# Mutating a nanobody against a bacterial MmcQ-like protein

The target is a bacterial MmcQ-like protein.

Target sequence: MNPNTTLHKYLINLPAALLDYPFGDDIHVYKVEGKVFAIYFEDAKSKRLNLKCDPVLAEQLRMVFSEVTPGYHMNKKHWNTVDLTGNLPQSEVFKQIDHSYALIVKKLPKAVKQRLRIQHEGLAWLS

Starting nanobody, numbered sequentially along the chain: EVQLVESGGGVVQPGGSLRLSCAASGFTVSSYLMAWYRQAAGIERELIASIFSEGNIGIVDSVKGRFTISRDNSENTMYLQMNSLRAEDTGLYYCARFDYSGPQPFYWGQGTLVTVSS

Computed backbone of the complex, before any changes:
Amino acid sequence: MNPNTTLHKYLINLPAALLDYPFGDDIHVYKVEGKVFAIYFEDAKSKRLNLKCDPVLAEQLRMVFSEVTPGYHMNKKHWNTVDLTGNLPQSEVFKQIDHSYALIVKKLPKAVKQRLRIQHEGLAWLS
Amino acid sequence: EVQLVESGGGVVQPGGSLRLSCAASGFTVSSYLMAWYRQAAGIERELIASIFSEGNIGIVDSVKGRFTISRDNSENTMYLQMNSLRAEDTGLYYCARFDYSGPQPFYWGQGTLVTVSS
């Protein structure tokens, strides 16, 4: 993914976010404290983003947005795939990114959450 | 304080119509993902229809063409118009607000009962 894209900048600017390429250049894995919160896939005809999602919200998103489908190669109850080539508003994509990130950081060990809160003002809400 | 109050339920003949209301307080309806769920006896709550903050609407196939979701931002109220009602539409209808990043993922109303009976 081009590093100048609005999407990349949004993902990498989340507190303590790191980008990794464990499966080569076509798959971009975004992590916080070693835990995946987003996976970006790009090939000749598609751009897709895997995001963790509350199962109840996932059902609602899939009902309303044809761009949102069960997670490709992920647990389908807890992950969605978002088709970025469709008509999904950018604001909705960012809400789903924020949701995925929040789910991941909320489950981190207490000591890790405490360190993150101190190091990043954007995580003051984290308990 | 987030509150959701459903109203408009009642007893109706098959083929009849009802309009449910979900009056919201403590937040602006148009700023959130809002939904209607129903719960028949012995079954978990099922999603019926959703309206997103930007106005996108989803309706489940089983009621598509019979039910319509809408909102009136001046009244801070969401509606479910139910037409051509069937016995299987009987249940307790809840409105819900979803919060993508909040401390609670869902806020629920108390529900309003719809009984479709001949």

All structures and outcomes here are computed predictions that have not been checked by measurement.

Trial 1. Problem: Is the Phe52Ser/Phe98Ile nanobody predicted to be a stronger binder than the starting design? Solution: Yes, it is modelled as stronger. In CDR2, Ser52 keeps the contact with target Phe65 but gives up Leu61 and Val64. In CDR3, Ile98 still meets target Leu57 and adds Gln60. Binder Leu33, Tyr37 and Pro105 also gain contacts, so smaller side chains may let the surfaces settle closer, though this trial cannot credit either mutation alone. This variant becomes the parent.

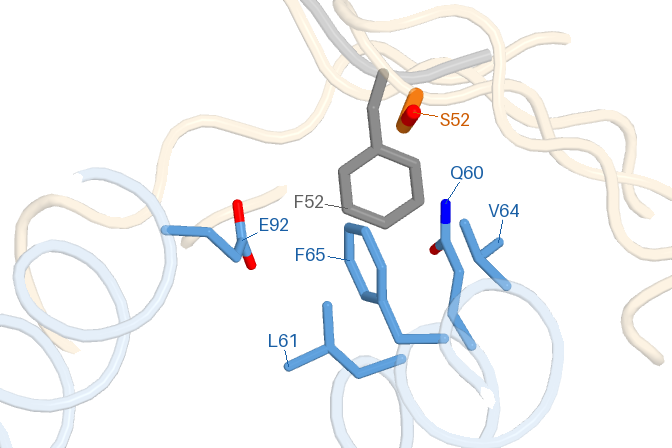
Phe52Ser near target Leu61, Val64 and Phe65, with the old side chain gray, the new one orange and target residues blue. These views use one predicted model apiece and draw its polar contacts as dashes; the text goes by what most predictions agree on, which may be fewer bonds.

Trial 2. Problem: Classify the predicted effect of Tyr100Met on binding as increased, decreased or unchanged. Solution: Greatly decreased. In CDR3, Tyr100 lies against target Leu61, Lys95, Gln96 and His99, hydrogen bonds to Glu92, and bonds through its backbone to His99. The variant cannot be placed reliably, perhaps because flexible methionine replaces neither the broad ring nor its hydroxyl.

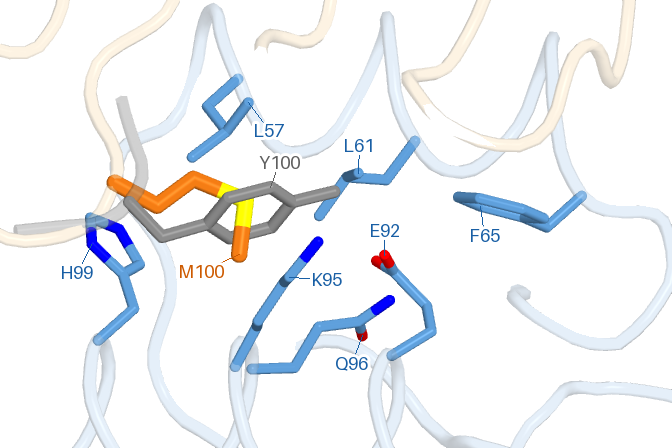
Tyr100Met near target Leu61, Glu92, Lys95 and His99.

Trial 3. Problem: Is the Ser50Phe variant predicted to bind more strongly? Solution: No, it appears to bind far more weakly. Ser50 in CDR2 touches and hydrogen bonds to target Gln60. Phenylalanine cannot make that side-chain bond and is probably too bulky, and no convincing complex emerges.

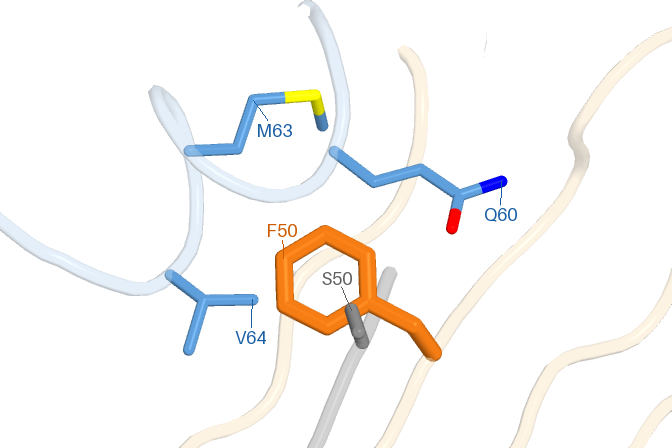
Ser50Phe near target Gln60, Met63 and Val64.

Trial 4. Problem: Is Ser50Asp likely to strengthen binding? Solution: No, it is predicted to weaken it severely. Aspartate is much smaller than phenylalanine, yet the docking is again uncertain. Burying a charge where neutral serine meets target Gln60 may be too costly.

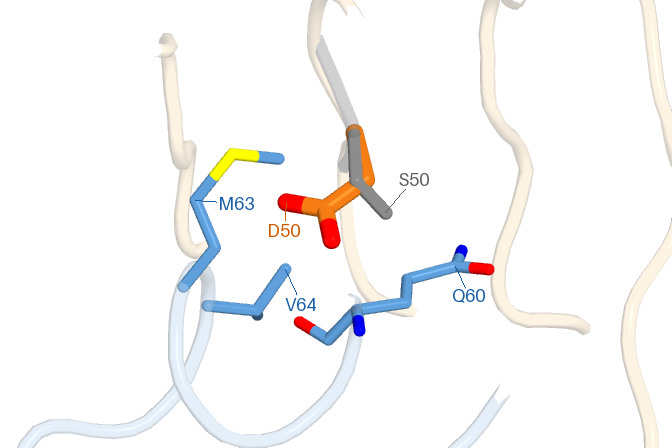
Ser50Asp, overlaid on the parent's pose, near target Gln60, Met63 and Val64.

Trial 5. Problem: Judge the Gly58Ser variant: does predicted binding drop? Solution: Yes, it drops sharply. Gly58 in CDR2 only grazes target Met63 and Val64, yet serine leaves no dependable binding position. Such light contacts do not explain the loss, though the site may need glycine's small size or backbone freedom.

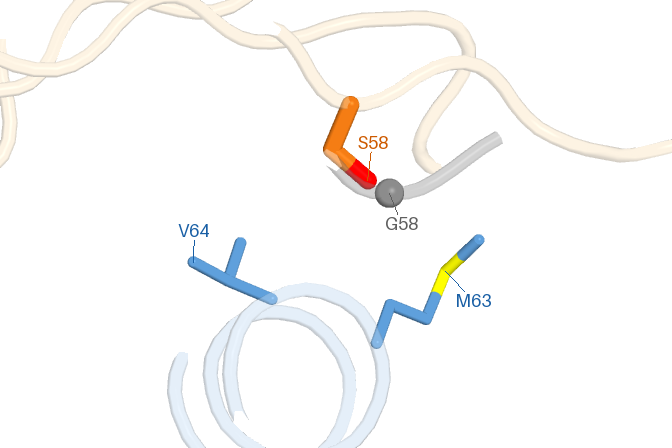
Gly58Ser near target Met63 and Val64.

Trial 6. Problem: Does Leu33Ala strengthen binding? Solution: No, modelled binding gets much weaker. Leu33 in CDR1 rests against Gln60 and Val64 on a target helix. Alanine is probably too short to reach both, and the variant's placement is unreliable.

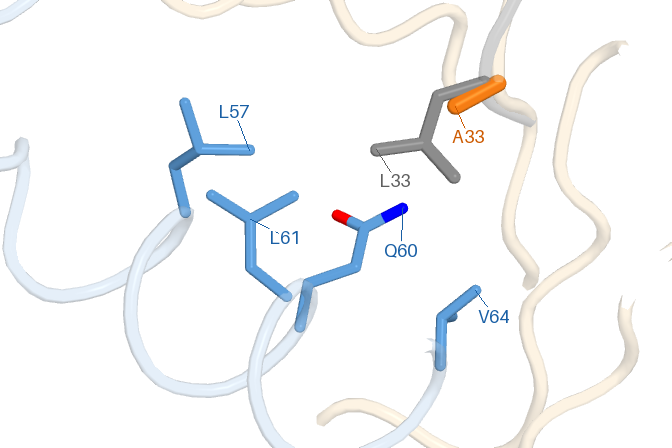
Leu33Ala, overlaid on the parent's pose, near target Gln60 and Val64.

Trial 7. Problem: Is the Leu33Gln/Pro103Gln variant a stronger binder than the parent? Solution: No, it is predicted to be far weaker. The parent's Leu33 meets target Gln60 and Val64, and its CDR3 Pro103 meets target Lys106, whereas the variant has no trustworthy fit. Added polarity at 33, a looser loop at 103, or both could be responsible.

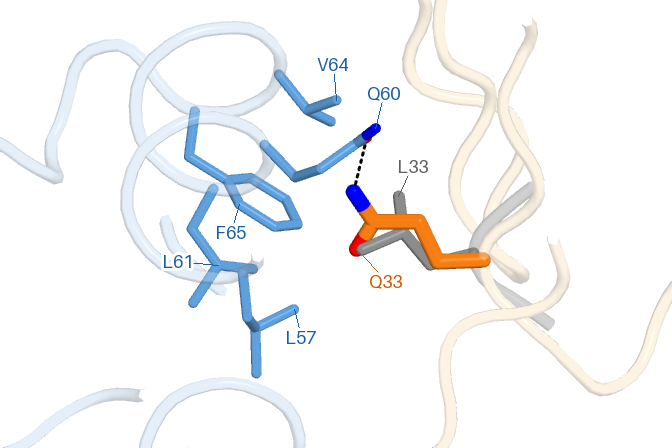
Leu33Gln near target Gln60, Leu61 and Val64.

Trial 8. Problem: Classify predicted binding after Ile98Tyr and Tyr100Thr together as increased, decreased or unchanged. Solution: Decreased. Tyr98 keeps target Leu57 but loses Gln60, while Thr100 holds none of tyrosine's contacts. Elsewhere, binder Leu47 and Phe106 gain packing as Ser50 and Pro105 lose some. Losing the ring at 100 is a plausible cause, but the two mutations are not separated.

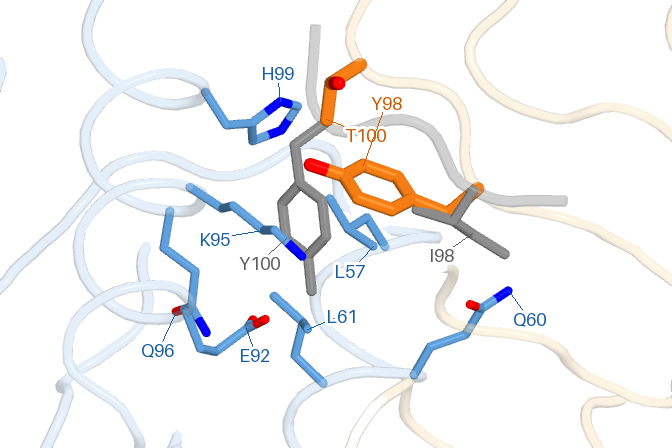
Ile98Tyr and Tyr100Thr near target Leu57, Gln60, Glu92 and His99.

Trial 9. Problem: Is the Tyr100Arg variant predicted to bind more strongly? Solution: No, it appears to bind more weakly. Arginine forms a salt bridge with target Glu92, touches Leu57 and Lys95, and keeps the backbone bond to His99. Packing against target Leu61, Gln96 and His99 disappears, as does binder Ser50's hydrogen bond. Even with another new salt bridge, from binder Glu54 to target Lys95, charge pairing seems a poor substitute for the ring's fit.

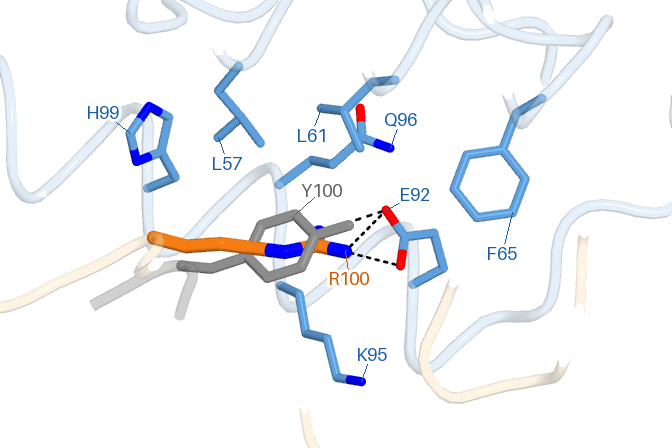
Tyr100Arg near target Leu57, Glu92, Lys95 and His99.

Trial 10. Problem: Is Glu54Tyr likely to strengthen binding? Solution: Yes, stronger binding is expected. Glu54 in CDR2 holds a negative charge close to target Glu92, which is also negative. Tyrosine instead lies against target Phe65, Pro89 and Glu92, and hydrogen bonds to Ser91 and the Glu92 backbone. Binder Tyr100 also gains packing with target Glu92. Relief of repulsion and added contact probably both help. This variant becomes the parent.

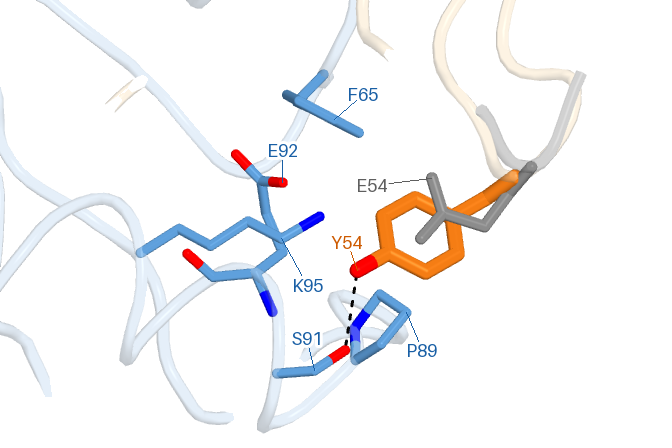
Glu54Tyr near target Phe65, Pro89, Ser91 and Glu92.

Trial 11. Problem: Judge the Tyr54Met variant: does computed binding drop? Solution: Yes, it drops steeply. Methionine still touches target Phe65 and Pro89 but loses the Glu92 packing and both hydrogen bonds. Being uncharged and hydrophobic is apparently not enough here.

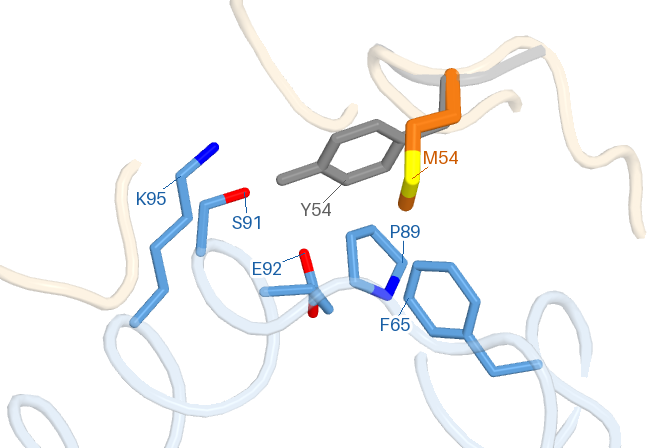
Tyr54Met near target Phe65, Pro89 and Glu92.

Trial 12. Problem: Does Tyr54Leu strengthen binding? Solution: No, predicted binding gets weaker. Leucine likewise retains only target Phe65 and Pro89. The contacts do not explain why it suffers less than methionine.

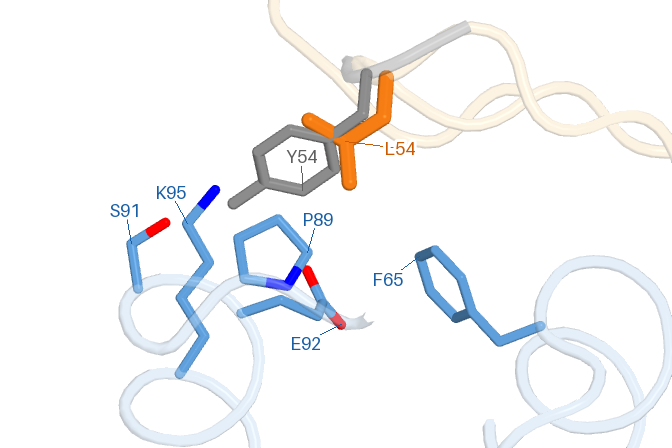
Tyr54Leu near target Phe65, Pro89 and Glu92.

Trial 13. Problem: Is the Tyr54Phe variant a stronger binder than the parent? Solution: No, it is modelled as about equivalent. Phenylalanine loses both hydrogen bonds and the contact with target Phe65, but still covers Pro89 and Glu92. This suggests that an aromatic ring reaching target Glu92 matters more than the hydroxyl. The parent keeps Tyr54.

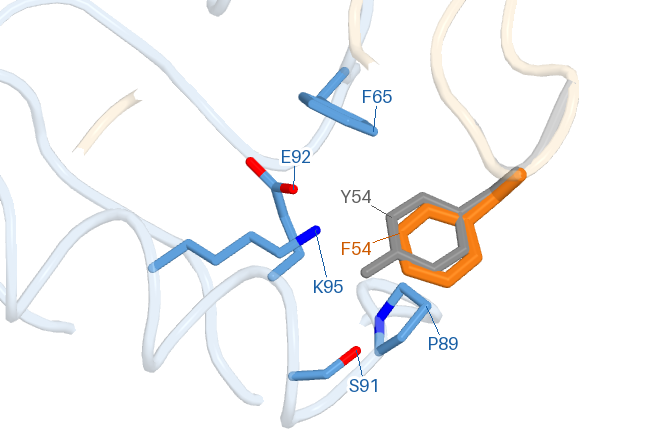
Tyr54Phe near target Pro89, Ser91 and Glu92.

Trial 14. Problem: Classify the predicted effect of Gly58Leu on binding as increased, decreased or unchanged. Solution: Greatly decreased. Glycine just brushes target Met63 and Val64, and leucine, like serine, yields no credible complex. With both polar and hydrophobic replacements faring badly, there may be no room for a side chain.

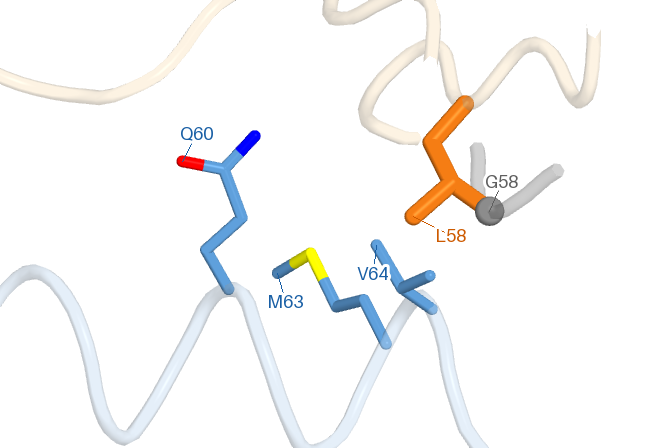
Gly58Leu near target Gln60, Met63 and Val64.

Trial 15. Problem: Is the Ser52Phe variant predicted to bind more strongly? Solution: No, it appears to bind far more weakly. Ser52 sits against target Phe65, and restoring phenylalanine leaves the docking unresolved. The starting design accommodates this ring, so the penalty may reflect crowding in a binder that now carries Tyr54 and Ile98.

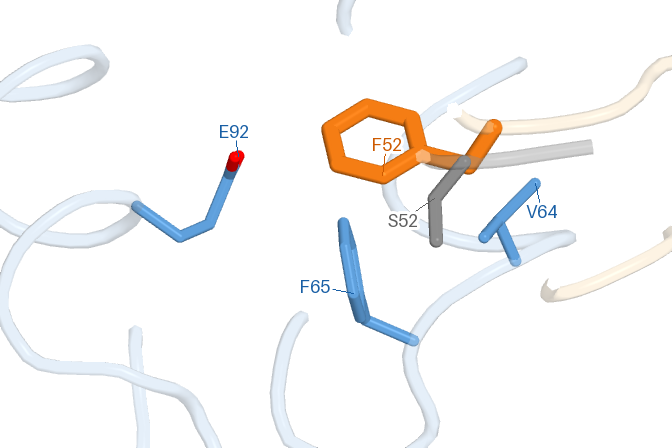
Ser52Phe near target Val64, Phe65 and Glu92.

Trial 16. Problem: Is Pro105Leu likely to strengthen binding? Solution: Yes, it is predicted to. In CDR3, leucine keeps proline's contacts with target Asp54 and His99 and also reaches Leu57, while binder Ser101 gains a hydrogen bond to the backbone of target His99. Extra hydrophobic packing and a freer loop may both contribute. The mutation is kept.

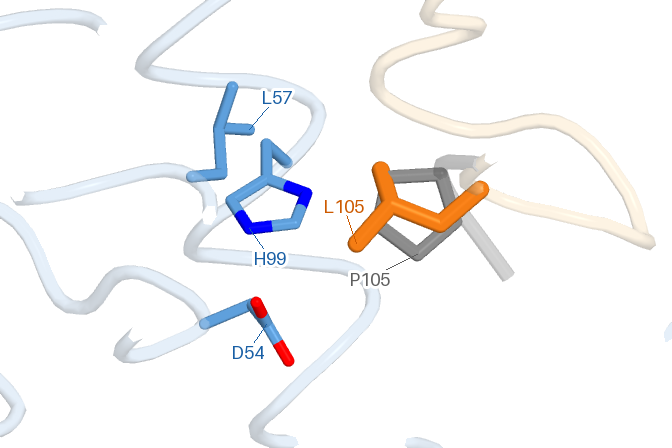
Pro105Leu near target Asp54, Leu57 and His99.

The best design carries Phe52Ser, Glu54Tyr, Phe98Ile and Pro105Leu, and is predicted to bind far better than the start.

Final sequence: EVQLVESGGGVVQPGGSLRLSCAASGFTVSSYLMAWYRQAAGIERELIASISSYGNIGIVDSVKGRFTISRDNSENTMYLQMNSLRAEDTGLYYCARIDYSGPQLFYWGQGTLVTVSS

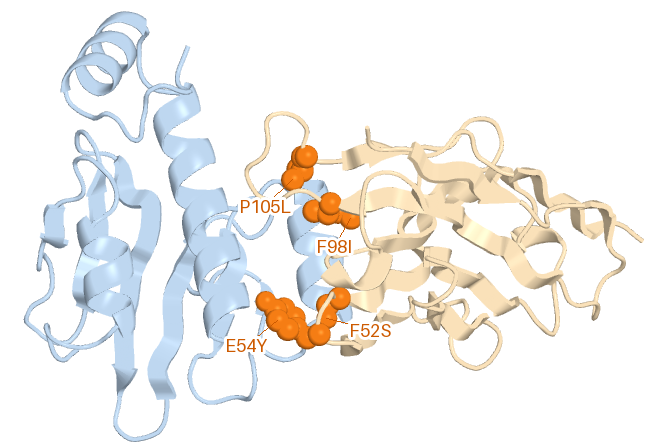
The final complex, with the target pale blue, the binder pale orange and side chains that differ from the start as orange spheres.

Against this target, the predictions favor two aromatic anchors on the binder: tyrosine at 100, against target Leu61 and the helix spanning Glu92 to His99, and tyrosine or phenylalanine at 54, over target Pro89 and Glu92. Along the target helix from Val56 to Val64, they favor aliphatic packing from binder Leu33, Leu105 and probably Ile98, with binder Tyr37 and Ser50 hydrogen bonding to target Gln60.

They also favor keeping binder Ser50, Ser52 and Gly58 small. The binder changes to avoid are bulk at 50 or 52, any side chain at 58, negative charge at 50 or 54, shortening Leu33, and removing either aromatic ring.